# Side-chain changes in a minibinder against a mycobacterial ANTAR protein

The target is an ANTAR domain-containing protein from Mycobacteriaceae, possibly represented here by a single domain. Its site is a largely helical surface, with small and nonpolar residues bordered by charged ones. All structures and binding effects here are computed, not measured, and may be mistaken.

Target sequence: MWPASWTNGYQNAPAQHLDQARTLHLAEGTLMALLRCRDRAAMDDLVEGARSACLSPYAVAAALVSVIAGDSAPDSQDPAHVLVRQRWGALLGL

Starting binder sequence: DDDDDDDELVEELLSFFENFAKEAGIRVRKKSPGEYEFEFEDEYPSEDSRRALRILRKAIERILS

Predicted starting complex, target first:
């Protein structure tokens, strides 16, 4: 019988890390389009927005991606969605 | 002149997204200034790939609008 511990561990950490990096990249690209700026300036703006609201950059990135993808309710009370509307709402046409 | 600036931003965005688009099986082609075509390379694109295409298209349309 194959030990479950051998199959359990090798996928979890890398997959979670890849999801977070992918979400940040999507948010960065979205901000490049909204702000008409380069990737470093976009990432700086994302990180500063998150810091100002005491949120993780990943939470803000996920909210921004959800908003531009059309996956989010426009009146969501989630703090990350509130920040997205506050900081970038004019650029998003909200 | 203005079209050149917008196309330059789109090309920079596409370059930034290059690995993401390749992983999602999305091909983007410039047909003419300000006109871009998107297609899936895979016959059965995943939901993640469909969502990625929606994001890319909206970002490019935001630059070009």
């Amino acid at each position: 019988m194959w030990p479950a511990s051998w199959t359990n561990g090798y996928q979890n950490a890398p997959a979670q890390h890849l999801d977070q990096a992918r979400t940040l990249h999507l948010a960065e690209g979205t901000l490049m389009a909204l702000l008409r700026c380069r990737d470093r300036a976009a990432m700086d703006d994302l990180v500063e927005g998150a810091r100002s609201a005491c949120l993780s950059p990943y939470a803000v990135a996920a909210a921004l991606v959800s908003v531009i993808a059309g996956d989010s309710a426009p009146d969501s009370q989630d703090p990350a969605h509130v920040l997205v509307r506050q900081r970038w709402g004019a650029l998003l046409g909200l | 002149d203005d079209d050149d600036d917008d196309d330059e931003l789109v090309e920079e965005l596409l370059s930034f997204f290059e690995n993401f688009a390749k992983e999602a099986g999305i091909r983007v082609r410039k047909k003419s200034p300000g006109e871009y075509e998107f297609e899936f390379e895979d016959e059965y694109p995943s939901e993640d790939s469909r969502r990625a295409l929606r994001i890319l298209r909206k970002a490019i349309e935001r630059i070009l609008s």

The 65-residue binder meets the site with two helices. Helix 1 runs along the target from R22 to D39, while helix 2 reaches target L26, A33, L34, the stretch from I68 to D71, and L91. Each candidate makes one change to the working design, the best so far, which is initially the starting binder.

## 1. R54H

Binder R54, in helix 2, forms a salt bridge with target D71 and a hydrogen bond to the backbone of A69. Per the model, R54H probably lowers affinity for the target. The candidate has no reliably predicted placement. Histidine is shorter and mostly uncharged, so it likely cannot replace either interaction.

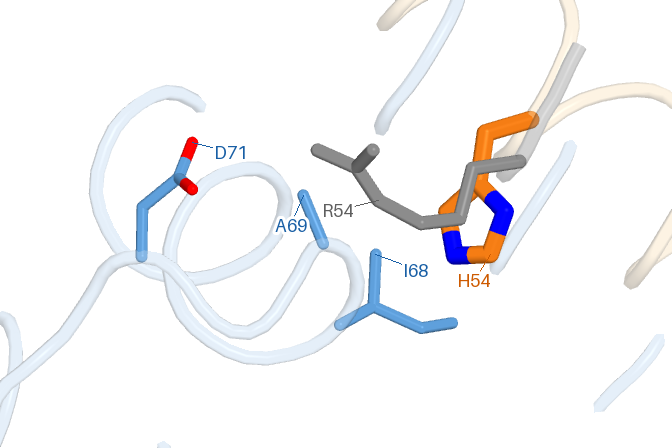
R54H near target I68, A69 and D71, with the old side chain in gray, the new one in orange and target residues in blue. In every panel, a dashed line is a polar contact in that particular model; the text follows the consensus of the predictions, so the two can differ.

## 2. L13D

Binder L13, in helix 1, rests against target G29. After L13D, the binder is predicted to hold the target more loosely than the working design does. Its position on the target becomes uncertain. Glycine leaves a flat patch of helix for leucine to cover, and burying a polar group there is probably costly.

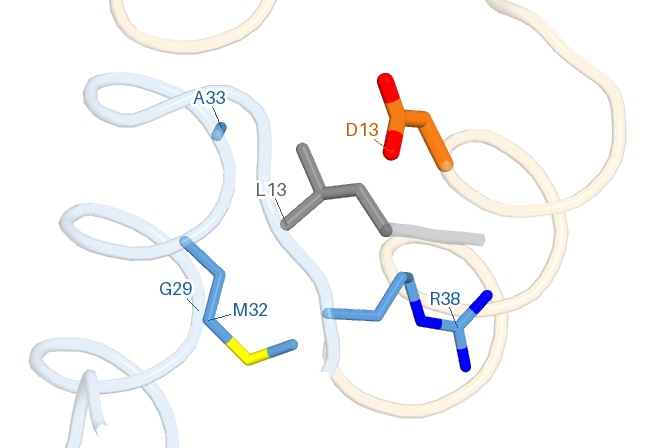
L13D beside target G29, M32, A33 and R38.

## 3. I55F

Binder I55, in helix 2, sits among target L26, I68 and A69. Carrying I55F, the binder is expected to attach less firmly. No dependable bound arrangement emerges. Both residues are nonpolar, so the likely difficulty is fitting a rigid ring into space that suits isoleucine.

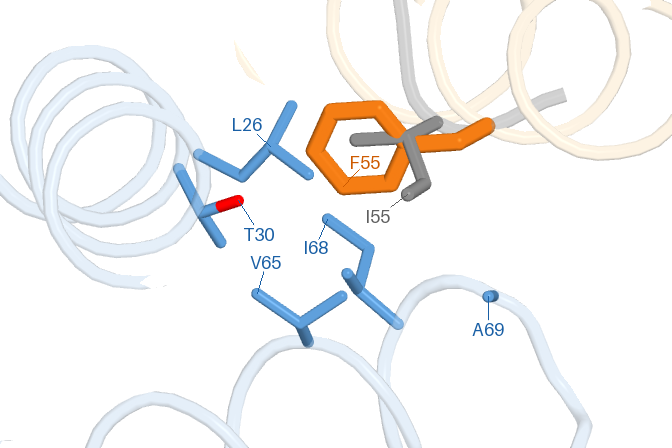
I55F laid onto the earlier design's pose, with target L26, T30, V65, I68 and A69.

## 4. R51E

Binder R51, in helix 2, touches target A69 and pairs with D71. Per the model, R51E probably weakens binding. The complex cannot be modelled with confidence. The change likely removes a needed salt bridge, and it puts a negative charge near an aspartate.

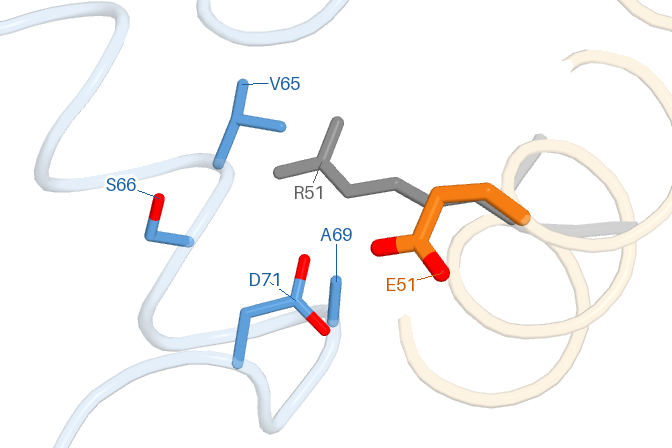
R51E laid onto the earlier design's pose, with target V65, S66, A69 and D71.

## 5. F20E

Binder F20, in helix 1, lies against target R22 and L26. After F20E, the predicted hold on the target is far tighter, and this candidate becomes the working design.

E20 touches target H25 and hydrogen-bonds to it. Binder F16 also gains a backbone hydrogen bond with H25, and F17 comes into contact with it. Removing the bulky ring may let helix 1 settle against H25, although this candidate cannot separate that effect from the glutamate's own bonding.

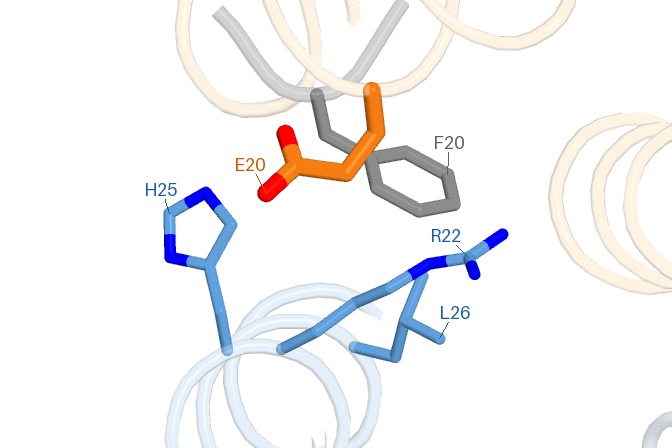
F20E with target R22, H25 and L26.

## 6. L9Y

Binder L9, in helix 1, leans on target R36. Carrying L9Y, the binder is expected to attach much less firmly.

Y9 touches target M32, R36 and C37 and hydrogen-bonds to the backbones of M32 and C37, while binder R62 gains a bond to the backbone of target L92. However, binder E12 loses contact with M32, F17 with H25, and R51 its close contact with D71. The large ring may unsettle the rest of the interface, outweighing its new bonds.

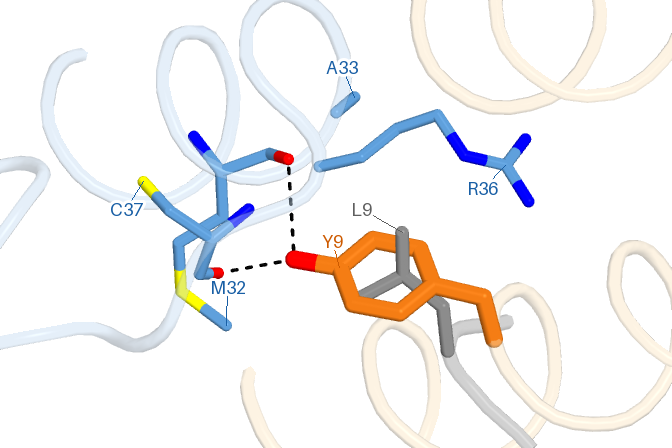
L9Y with target M32, A33, R36 and C37.

## 7. F16L

Binder F16, in helix 1, covers target H25, E28, G29, M32 and D39 and makes a backbone hydrogen bond with H25. Per the model, F16L probably lowers affinity sharply.

L16 reaches only H25 and E28. Binder E12 and K58 gain hydrogen bonds to the target backbone, but binder D48 comes near the like-charged target D19. Leucine appears too small to cover the surface that the ring spans.

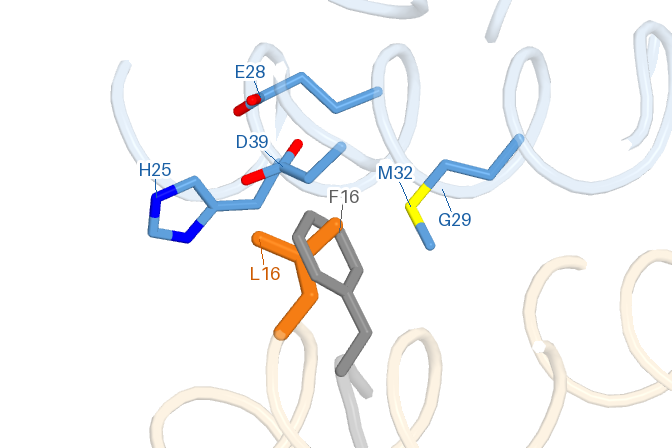
F16L with target H25, E28, G29, M32 and D39.

## 8. F17N

Binder F17, in helix 1, contacts target H25, L26 and G29. After F17N, the binder is predicted to hold the target more tightly, and the change joins F20E in the working design.

N17 hydrogen-bonds to the backbone of H25. Binder E20 now touches target L26, E23 forms a salt bridge with R22, and R51 hydrogen-bonds to S66. Binder L13 loses contact with M32, and F16 loses its backbone bond with H25. The compact amide probably suits the close approach of the two helices, allowing neighboring polar contacts to form.

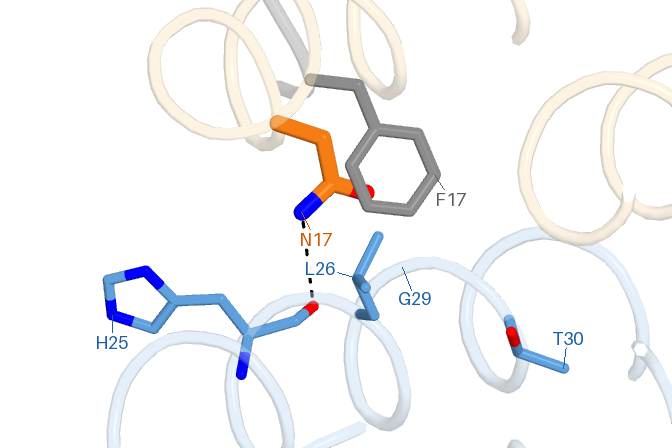
F17N with target H25, L26, G29 and T30.

## 9. A52E

Binder A52, in helix 2, has no consistent contact with the target. Carrying A52E, the binder is expected to attach less firmly.

E52 forms a salt bridge with target R22 and touches L26, and binder N17 and E20 gain hydrogen bonds to H25 and R22, respectively. Binder I55 and L56, however, both lose L26. Replacing nonpolar cover on this leucine with a charged side chain probably costs more than the new bonds return.

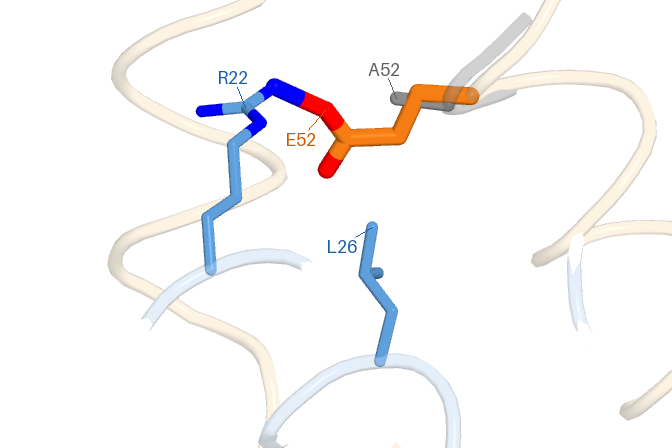
A52E with target R22 and L26.

## 10. E20I

Binder E20 lies against target R22, H25 and L26 and hydrogen-bonds to H25. Per the model, E20I probably leaves affinity about the same, so the working design keeps E20.

I20 touches the same residues without the hydrogen bond. Binder F16 regains its backbone bond with H25 and I55 reaches V65, while the N17–H25, E23–R22 and L56–L26 binder–target contacts disappear. Since isoleucine serves about as well, the earlier gain at position 20 may owe more to removing phenylalanine than to adding charge.

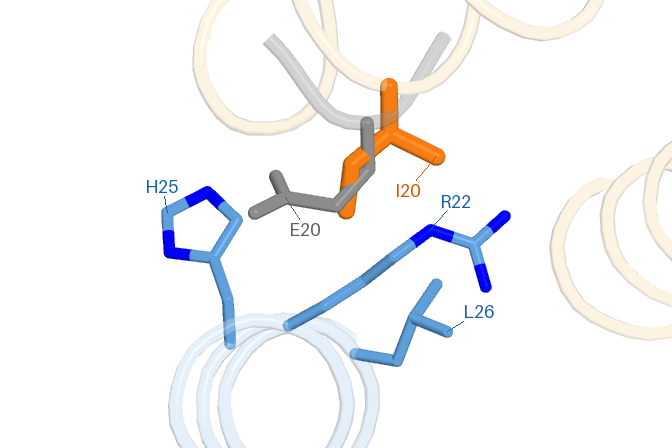
E20I with target R22, H25 and L26.

## 11. L9F

Binder L9 still contacts target R36. After L9F, the modelled hold on the target is looser than that of the working design.

F9 touches target M32, R36 and C37, while binder I55 gains V65 and R62 gains L92. These added contacts do not explain the decline. Taken with L9Y, it suggests that an aromatic ring fits poorly beside this target loop.

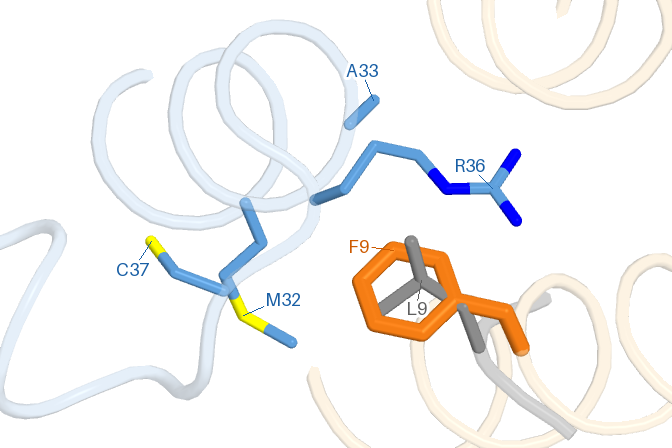
L9F with target M32, A33, R36 and C37.

## 12. R51E

In the current working design, binder R51 hydrogen-bonds to target S66 as well as pairing with D71. Carrying R51E in this setting, the binder is expected to attach far less firmly. Again, no trustworthy placement is found. The changes in helix 1 apparently do not compensate for reversing the charge opposite D71.

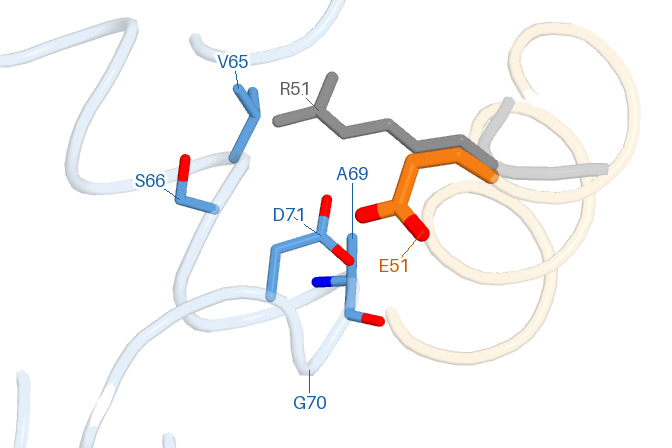
R51E laid onto the earlier design's pose, with target V65, S66, A69, G70 and D71.

## 13. L9E

Binder L9 presents a nonpolar side chain to target R36. Per the model, L9E probably lowers affinity substantially.

E9 keeps that contact and adds a salt bridge with R36. Binder N17 gains L26 and I55 gains V65, but R62 loses its hydrogen bond to the backbone of target L91. R36 already pairs with binder D6, so another acid may add little, while leucine's nonpolar fit against the arginine's long stem is lost.

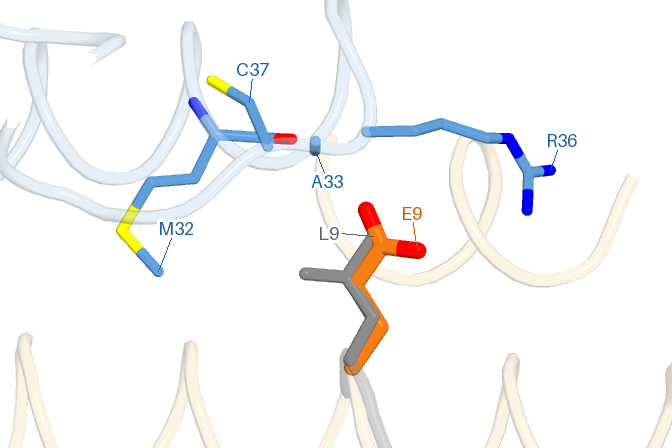
L9E with target M32, A33, R36 and C37.

## 14. E12K

Binder E12, in helix 1, lies against target R38 and forms a salt bridge with it. After E12K, the predicted hold on the target is much looser.

K12 touches M32 instead, and binder E8 takes over the pairing with R38. Binder L13 and N17 gain contacts, but F16 loses both M32 and D39. Lysine probably turns away from the like-charged arginine and disturbs the seating of F16.

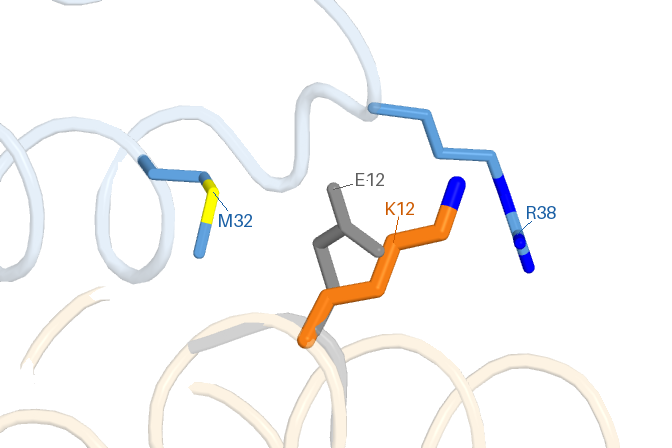
E12K with target M32 and R38.

## 15. R51N

Binder R51 links helix 2 to target S66 and D71. Carrying R51N, the binder is expected to attach much less firmly. The model cannot settle on how it sits. Asparagine is neutral, so repulsion alone is unlikely to explain the results at this position: arginine's reach and positive charge appear to matter in themselves.

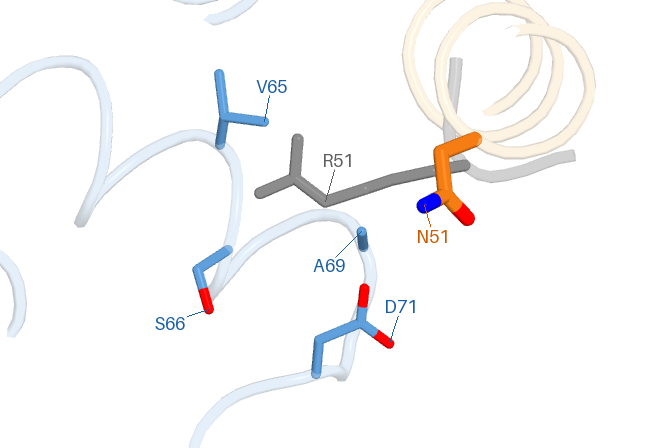
R51N laid onto the earlier design's pose, with target V65, S66, A69 and D71.

## 16. L13H

Binder L13 covers target G29. Per the model, L13H probably causes a large drop in affinity.

H13 still touches G29 and hydrogen-bonds to its backbone. Binder F16 gains a backbone bond with H25 and I55 reaches V65, but N17 and E20 lose their bonds to H25, and R51 its bond to S66. As with aspartate, a polar side chain seems ill suited to this patch, and the ring may also shift the binder.

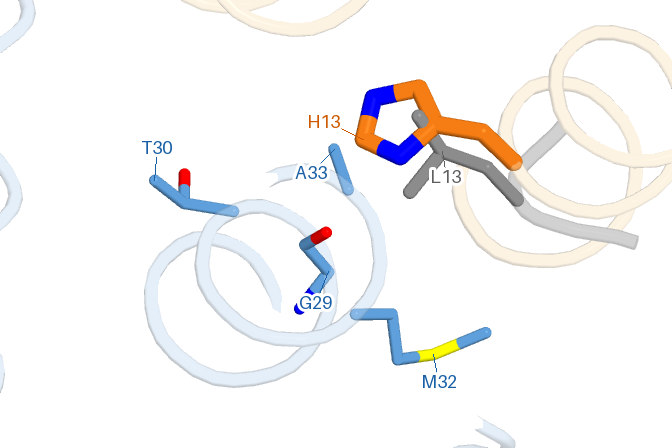
L13H with target G29, T30, M32 and A33.

## What the predictions favor

The best design overall is candidate 8, which carries F20E and F17N. It is predicted to bind far more strongly than the starting binder, with a confidently modelled interface.

Final binder sequence: DDDDDDDELVEELLSFNENEAKEAGIRVRKKSPGEYEFEFEDEYPSEDSRRALRILRKAIERILS

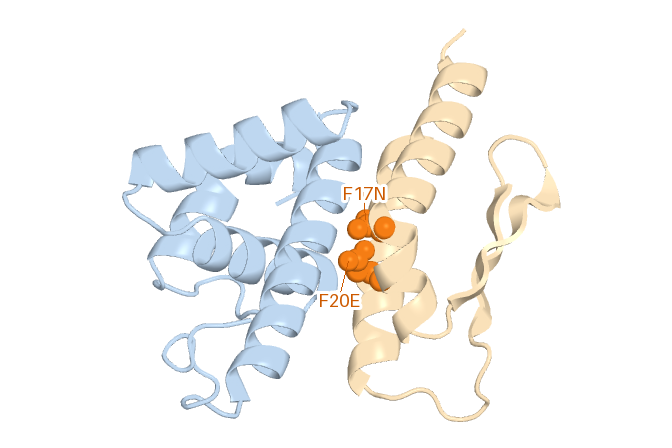
The final complex, with the target in pale blue, the binder in pale orange and side chains that differ from the start as orange spheres.

In helix 1, the predictions favor leucine at binder position 9 against target R36, an acid at 12 opposite R38, leucine at 13 over G29, and a broad aromatic ring at 16 spanning H25 to M32 and D39. Near target H25 and L26, they favor less bulk: asparagine at 17, and glutamate or isoleucine at 20.

In helix 2, they favor arginines at 51 and 54 facing target D71, isoleucine at 55 among L26, I68 and A69, and a small residue at 52. Binder D6, E23, L56, K58, R62 and I63 also contact the target but are not varied here.

The changes to avoid are aromatic rings at 9, 17, 20 and 55, polar residues at 13, acids at 9 and 52, and loss of the ring at 16 or the charge pairs at 12, 51 and 54. A new hydrogen bond or salt bridge does not by itself improve predicted binding, particularly when established contacts are lost with it.